# Minibinder substitutions against Kluyveromyces lactis cytoplasmic dynein light chain 1

Target sequence: MSKPVLKASDITDELRDEIFELSSNATANYKLEREIAAYIKKQLDVSQGETWHVIVGKNFGSYVTHEKGYFVYFYIGPLAFLVFKTA

Starting binder: SSDSEVEEVVVGTYRDKDGNEILVEIEYVRENGELIAYVYIYYLGRVYRSRYTIAPNQRIAVVFATDDDN

Predicted complex (target, then binder):
């Protein structure tokens, strides 16, 4: 339940790994899915530029447009993470 | 002059809460100088089709998260 499991992506290995680490840290510090998502978004907006979007949850469907090279979808345990950037 | 060519195909497989497969296929096609995304979702014997004109630096993601008890 501790390692991120990649499900889908359009992203560099380096940025993916940064997002995995941020997300692991977020789940360690926050219990509410909304707060986990907000933490990851805020860090990425600072480190990688605006505008990032983060959805964290166990059950959802999603249909989004993202900037090429800035999309990752993965699980940490039962929790799904959808992380992407728009211009 | 108009032309058409498939530049990229992305495929993803997901499940609903009952374990039924959801197959997502996204084809990126350049038509008349525009980038078009054709999105096909195959689910329960049906296909759902969408078409979007997108910017060259944009892509579409369709994902389904489920708390899978399988």
């Amino acid at each position: 339940m501790s390692k991120p499991v990649l499900k889908a992506s359009d992203i560099t290995d380096e940025l993916r790994d940064e997002i995995f680490e941020l997300s692991s840290n977020a789940t360690a510090n926050y219990k509410l899915e909304r707060e986990i998502a907000a933490y990851i978004k805020k860090q990425l907006d600072v480190s990688q530029g605006e505008t990032w979007h983060v959805i964290v949850g166990k059950n959802f469907g999603s249909y989004v447009t993202h900037e090429k090279g800035y999309f990752v979808y993965f699980y940490i345990g039962p929790l799904a993470f959808l992380v992407f950037k728009t211009a | 002059s108009s032309d058409s060519e498939v530049e990229e195909v992305v495929v993803g497989t997901y499940r609903d809460k009952d374990g039924n497969e959801i197959l997502v296929e996204i084809e990126y096609v350049r038509e008349n100088g525009e980038l078009i995304a054709y999105v096909y979702i195959y689910y329960l014997g049906r296909v759902y089709r969408s078409r979007y004109t997108i910017a060259p630096n944009q892509r579409i993601a369709v994902v389904f998260a489920t708390d899978d008890d399988n």

All structures and binding effects described here were computed, not measured.

## Tyrosine 14 to tryptophan, arginine 59 to tyrosine, aspartate 67 to glutamate

With these binder substitutions, predicted binding was severely compromised. In the parent sequence, Tyr14 lay against target Tyr73, while Arg59 and Asp67 paired through their backbones with target His66 and Lys58. The mutant could not be placed reliably, leaving the responsible substitution unknown.

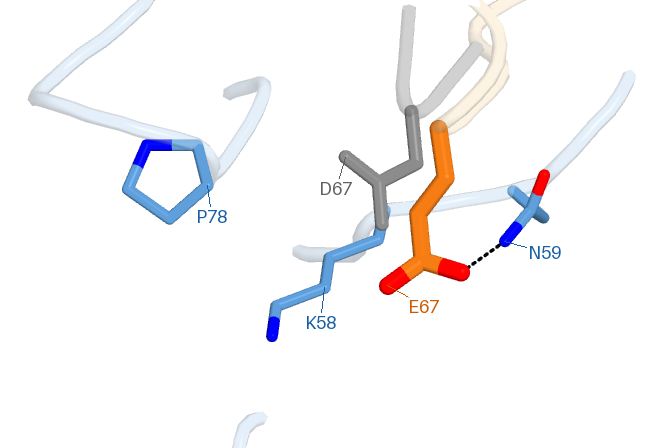
Aspartate 67 to glutamate near target Lys58 and Asn59, with the old side chain gray, the new one orange and target residues blue. Here and below, any dashes link polar atoms that lie close in one sampled model; the text follows the consensus of the predictions, so the two can differ.

## Lysine 17 to histidine, isoleucine 41 to lysine, valine 63 to tyrosine

This mutant showed a large loss of predicted affinity and gave no dependable complex. Binder Val63 had nestled against target Tyr73 and Leu82, where a tyrosine ring may have been too bulky, although the other substitutions could have contributed.

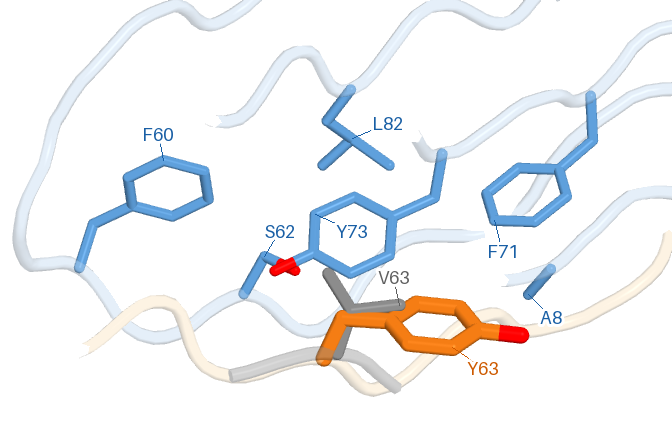
Valine 63 to tyrosine among target Ser62, Phe71, Tyr73 and Leu82.

## Lysine 17 to serine, serine 50 to glutamate, isoleucine 60 to phenylalanine

Predicted to bind worse, this mutant was dropped. Binder Glu50 hydrogen-bonded to target Tyr63, and Phe60 covered target Tyr63 and Thr65. However, binder Val39 lost its packing and Tyr52 its hydrogen bond with that tyrosine, while position 17 left target Asn59. The larger side chains may have displaced useful contacts.

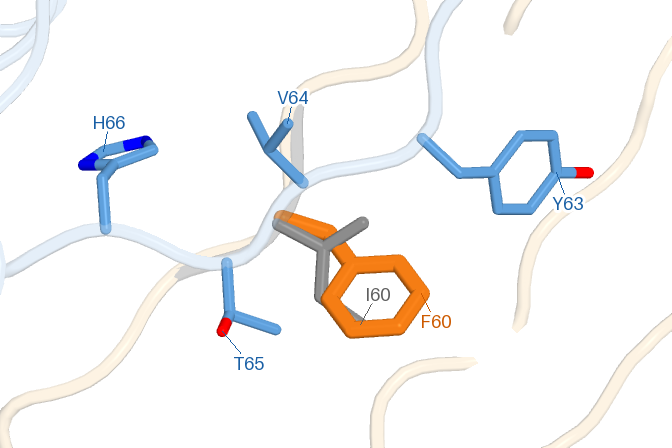
Isoleucine 60 to phenylalanine beside target Tyr63 and Thr65.

## Isoleucine 41 to leucine

This mutant roughly matched the parent sequence in predicted binding and was not retained. Binder Ile41 had only grazed target Tyr63, and leucine made no lasting contact, consistent with a conservative change at the interface's edge.

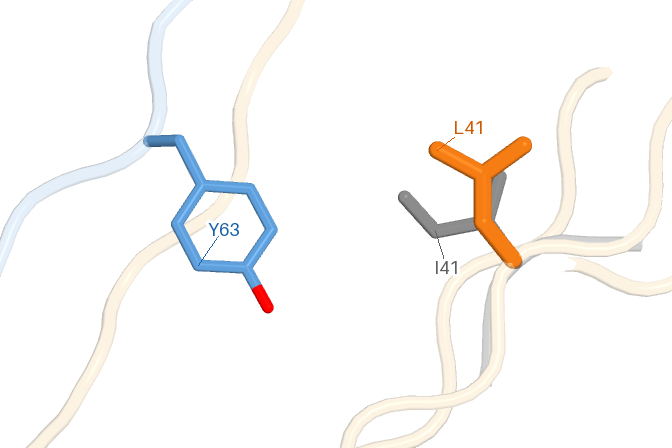
Isoleucine 41 to leucine near target Tyr63.

## Lysine 17 to asparagine, serine 50 to lysine, alanine 61 to leucine, alanine 65 to tryptophan

The computed effect on binding was strongly negative. Binder Ala61 and Ala65 had rested on target Phe71 and Phe60 while pairing with the target's backbone. Larger side chains might have pried the strands apart, but no trustworthy complex emerged to check this.

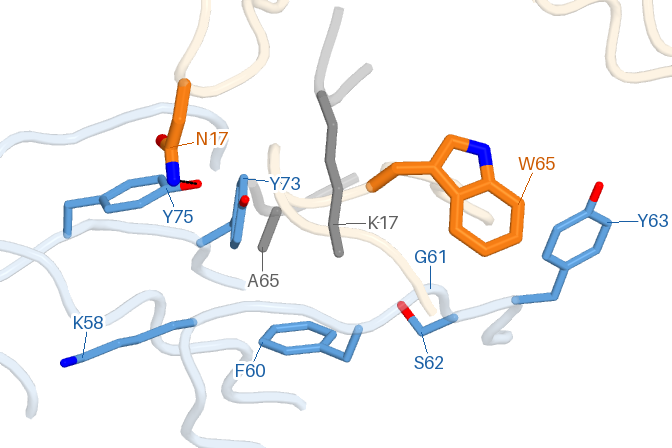
Alanine 65 to tryptophan and lysine 17 to asparagine, with target Phe60, Tyr73 and Tyr75.

## Glutamine 58 to aspartate

Modelled engagement of the target waned with this substitution. Both side chains leaned on target Thr65. Farther away, binder Asp67 lost its backbone bond to target Lys58, while binder Asp69 gained a salt bridge to target Lys7. These mixed changes did not clearly explain the decline.

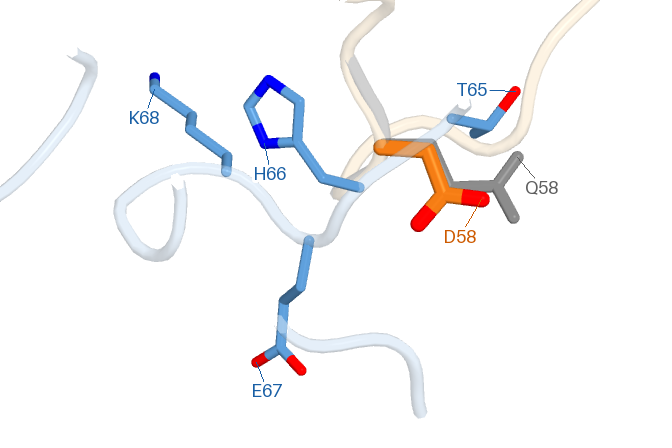
Glutamine 58 to aspartate beside target Thr65, His66, Glu67 and Lys68.

## Serine 2 to proline, glutamate 21 to proline, serine 50 to phenylalanine, asparagine 57 to aspartate

When these substitutions were combined, expected binding deteriorated sharply, and the binder's placement became uncertain. Binder Asn57 had shared a backbone bond with target Lys68, whereas the other positions made little or no contact. Proline lacks a backbone amide hydrogen, so disruption of the binder strand containing position 21 was one possible cause.

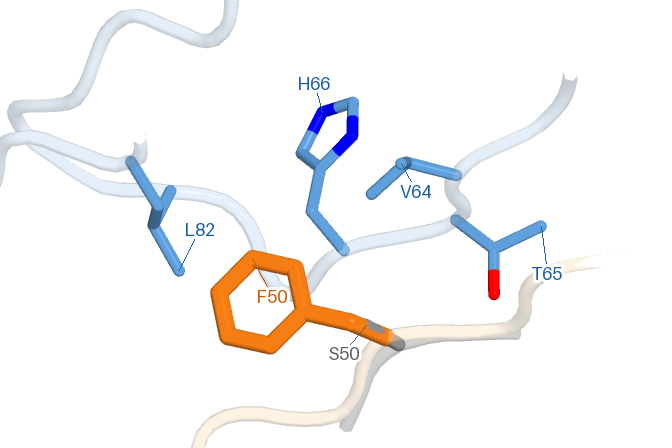
Serine 50 to phenylalanine, with the old binder overlaid on the new pose and target Val64, Thr65, His66 and Leu82 drawn.

## Threonine 66 to alanine

This substitution brought a slight gain in predicted affinity, and the mutant became the parent sequence. Binder Ala66 kept the backbone hydrogen bond to target Tyr75 and added backbone pairing with target Lys58. Binder Phe64 also settled against target Gly61, and binder Asp69 formed a salt bridge with target Lys7. The smaller side chain may have let the loop seat more comfortably.

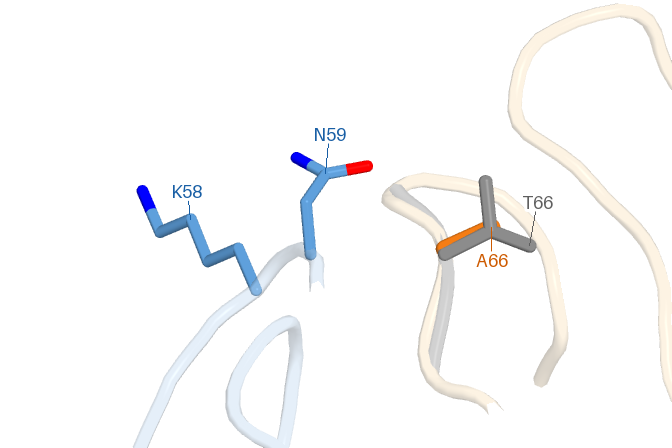
Threonine 66 to alanine near target Lys58 and Asn59.

## Glycine 12 to asparagine, serine 50 to tyrosine, asparagine 57 to aspartate, alanine 66 to threonine

This mutant was discarded for weaker predicted binding. Binder Ser50 had hydrogen-bonded to target Tyr63 in the new parent sequence, but Tyr50 found no stable partner. Binder Asn12 merely brushed target Lys7 and Ala8. The restored Thr66 kept the pairing with target Lys58, so that bond did not require alanine.

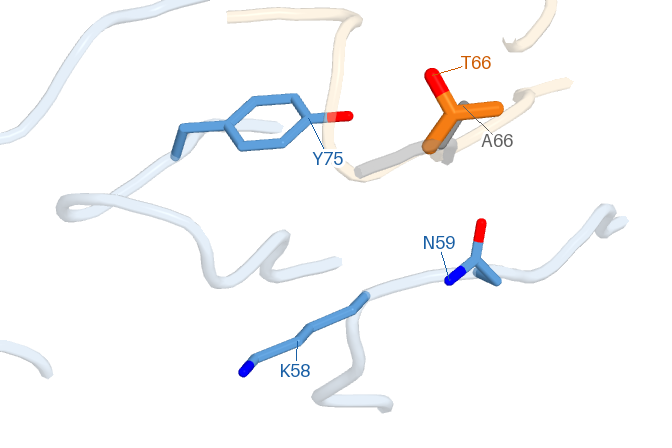
Alanine 66 to threonine with target Lys58, Asn59 and Tyr75.

## Asparagine 57 to aspartate

Alone, this substitution underperformed the parent sequence in predicted binding. The backbone bond to target Lys68 survived, but binder Val39 lost its packing and Tyr52 its hydrogen bond with target Tyr63, and binder Asp69 lost its salt bridge. The local contacts offered no explanation for these distant losses.

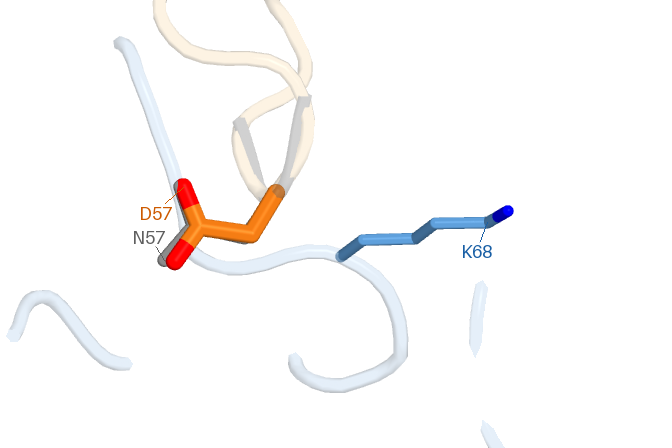
Asparagine 57 to aspartate beside target Lys68.

## Alanine 61 to methionine, valine 63 to glutamine, aspartate 67 to leucine

The predicted effect on binding was heavily negative, with no credible bound arrangement. Binder Ala61 and Val63 had faced target Phe71, Tyr73 and Leu82, a hydrophobic surface where a long methionine and a polar glutamine may have fitted poorly. Leucine also could not reproduce the side-chain hydrogen bond from binder Asp67 to target Asn59.

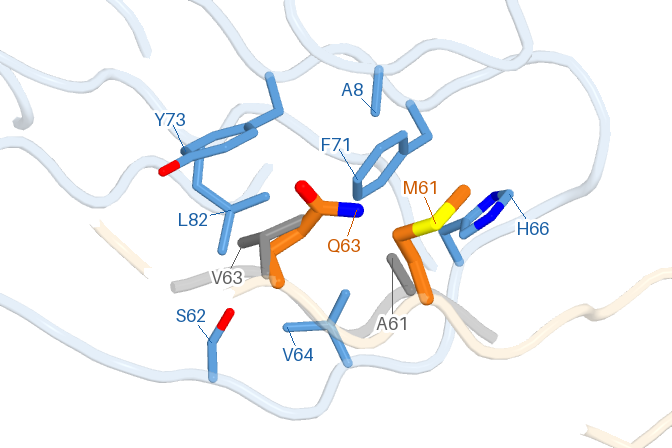
Valine 63 to glutamine and alanine 61 to methionine among target Phe71, Tyr73 and Leu82.

## Glutamate 5 to aspartate, serine 50 to arginine, asparagine 70 to aspartate

Computed engagement persisted essentially unchanged, and the parent sequence stayed. Binder position 50 lost its hydrogen bond to target Tyr63, position 70 released target Tyr75 and Gly77, and position 5 remained unengaged. New contacts, including a hydrogen bond from the backbone of binder Ala65 to target Tyr73, may have compensated.

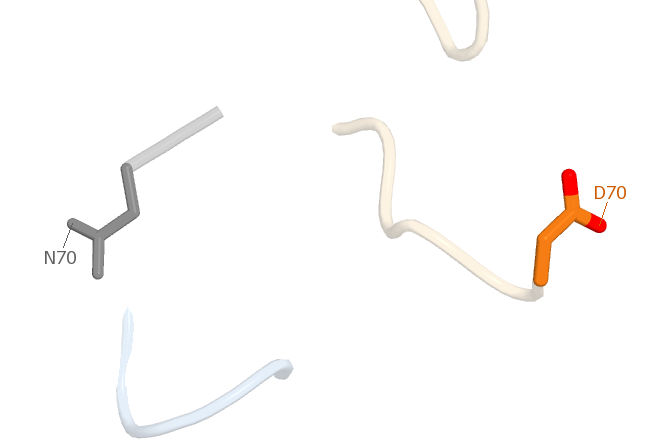
Asparagine 70 to aspartate, with the old binder overlaid on the new pose and no target residue near enough to draw.

## Valine 11 to glutamate, serine 50 to tyrosine, tyrosine 52 to aspartate, asparagine 57 to aspartate

With these substitutions, predicted binding improved, and all four were carried forward. Binder Tyr50 now lay against target Tyr63, while binder Asp52 kept a hydrogen bond to it without the former ring's packing. Binder Ile60 additionally reached target Thr65; Asp57 kept its backbone bond, and Glu11 made no lasting contact.

Tyr50 and Asp57 had already appeared together in a poorer mutant that retained Tyr52. Removing that ring may have made room for Tyr50, although no mutant isolated this effect.

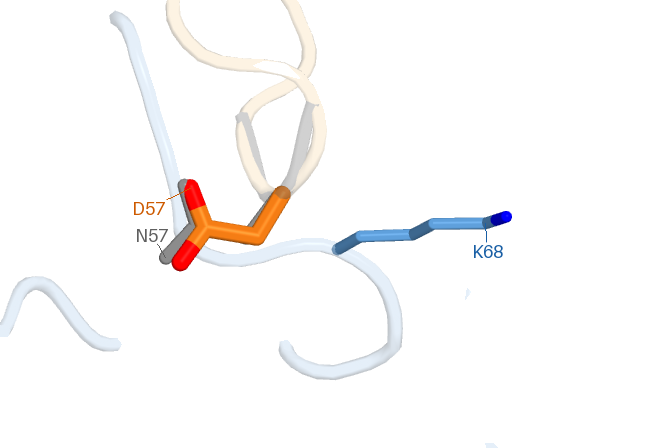
Asparagine 57 to aspartate near target Lys68.

## Serine 4 to alanine, threonine 13 to glutamate, aspartate 68 to glycine

This mutant gave a small gain in predicted affinity and replaced the parent sequence. None of the original residues had held onto the target, and only Glu13 now approached it, skimming target Lys7. Charge attraction was plausible, but the contacts did not establish a cause.

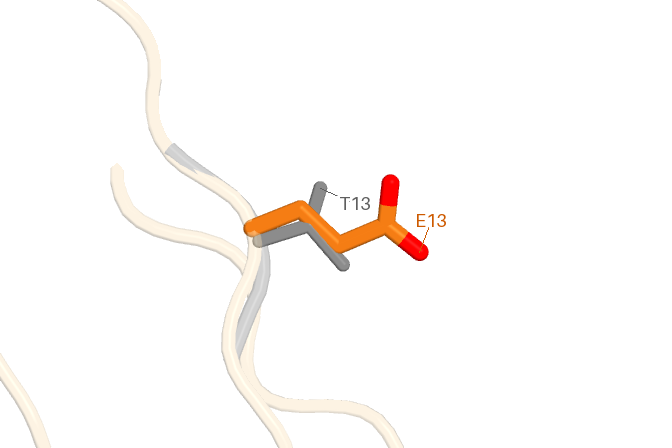
Threonine 13 to glutamate, with no target residue within drawing distance.

## Arginine 59 to aspartate, alanine 61 to valine, valine 63 to phenylalanine

This mutant was predicted to bind far worse and was dropped. Binder Arg59 had lain against target His66 and Lys68, despite sharing the lysine's charge. Any benefit of charge reversal may have been outweighed by lost packing or crowding at binder positions 61 and 63, though the complex was too uncertain to tell.

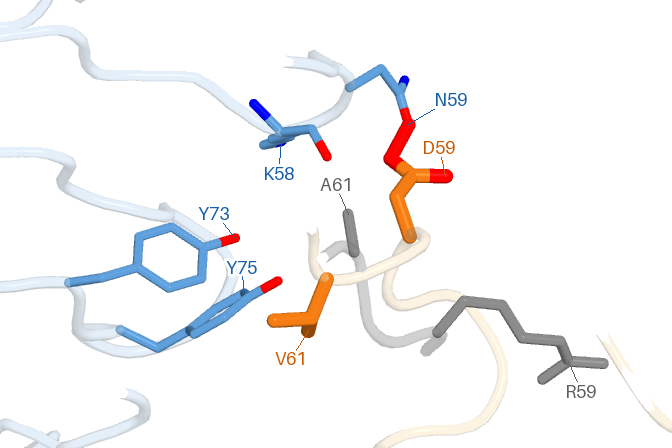
Arginine 59 to aspartate and alanine 61 to valine, with the old binder overlaid on the new pose and target Lys58, Asn59, Tyr73 and Tyr75 drawn.

## The resulting design and the target's preferences

The best design, far ahead of the start in predicted binding, was: SSDAEVEEVVEGEYRDKDGNEILVEIEYVRENGELIAYVYIYYLGRVYRYRDTIAPDQRIAVVFAADGDN

It carried Ala4, Glu11, Glu13, Tyr50, Asp52, Asp57, Ala66 and Gly68.

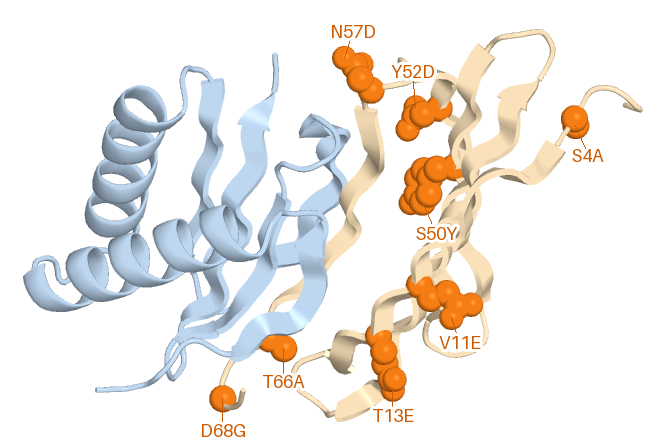
The final complex, with the target pale blue, the binder pale orange and side chains differing from the start as orange spheres.

The predictions favored a binder whose residues 57 to 67 paired, backbone to backbone, with target Lys68 through Lys58. Small nonpolar side chains at binder Ala61, Val63 and Ala65 suited target Phe71, Tyr73, Leu82 and Phe60, and alanine was slightly preferred to threonine at binder position 66. Target Tyr63 was best served by packing from binder Val39, Tyr50, Ile60 and Val62, with a hydrogen bond from Asp52.

The predictions disfavored aspartate as a lone substitution at binder position 57 or 58. Above all, they argued against enlarging binder positions 61, 63 or 65: every mutant that did so fared far worse, although each carried other substitutions too.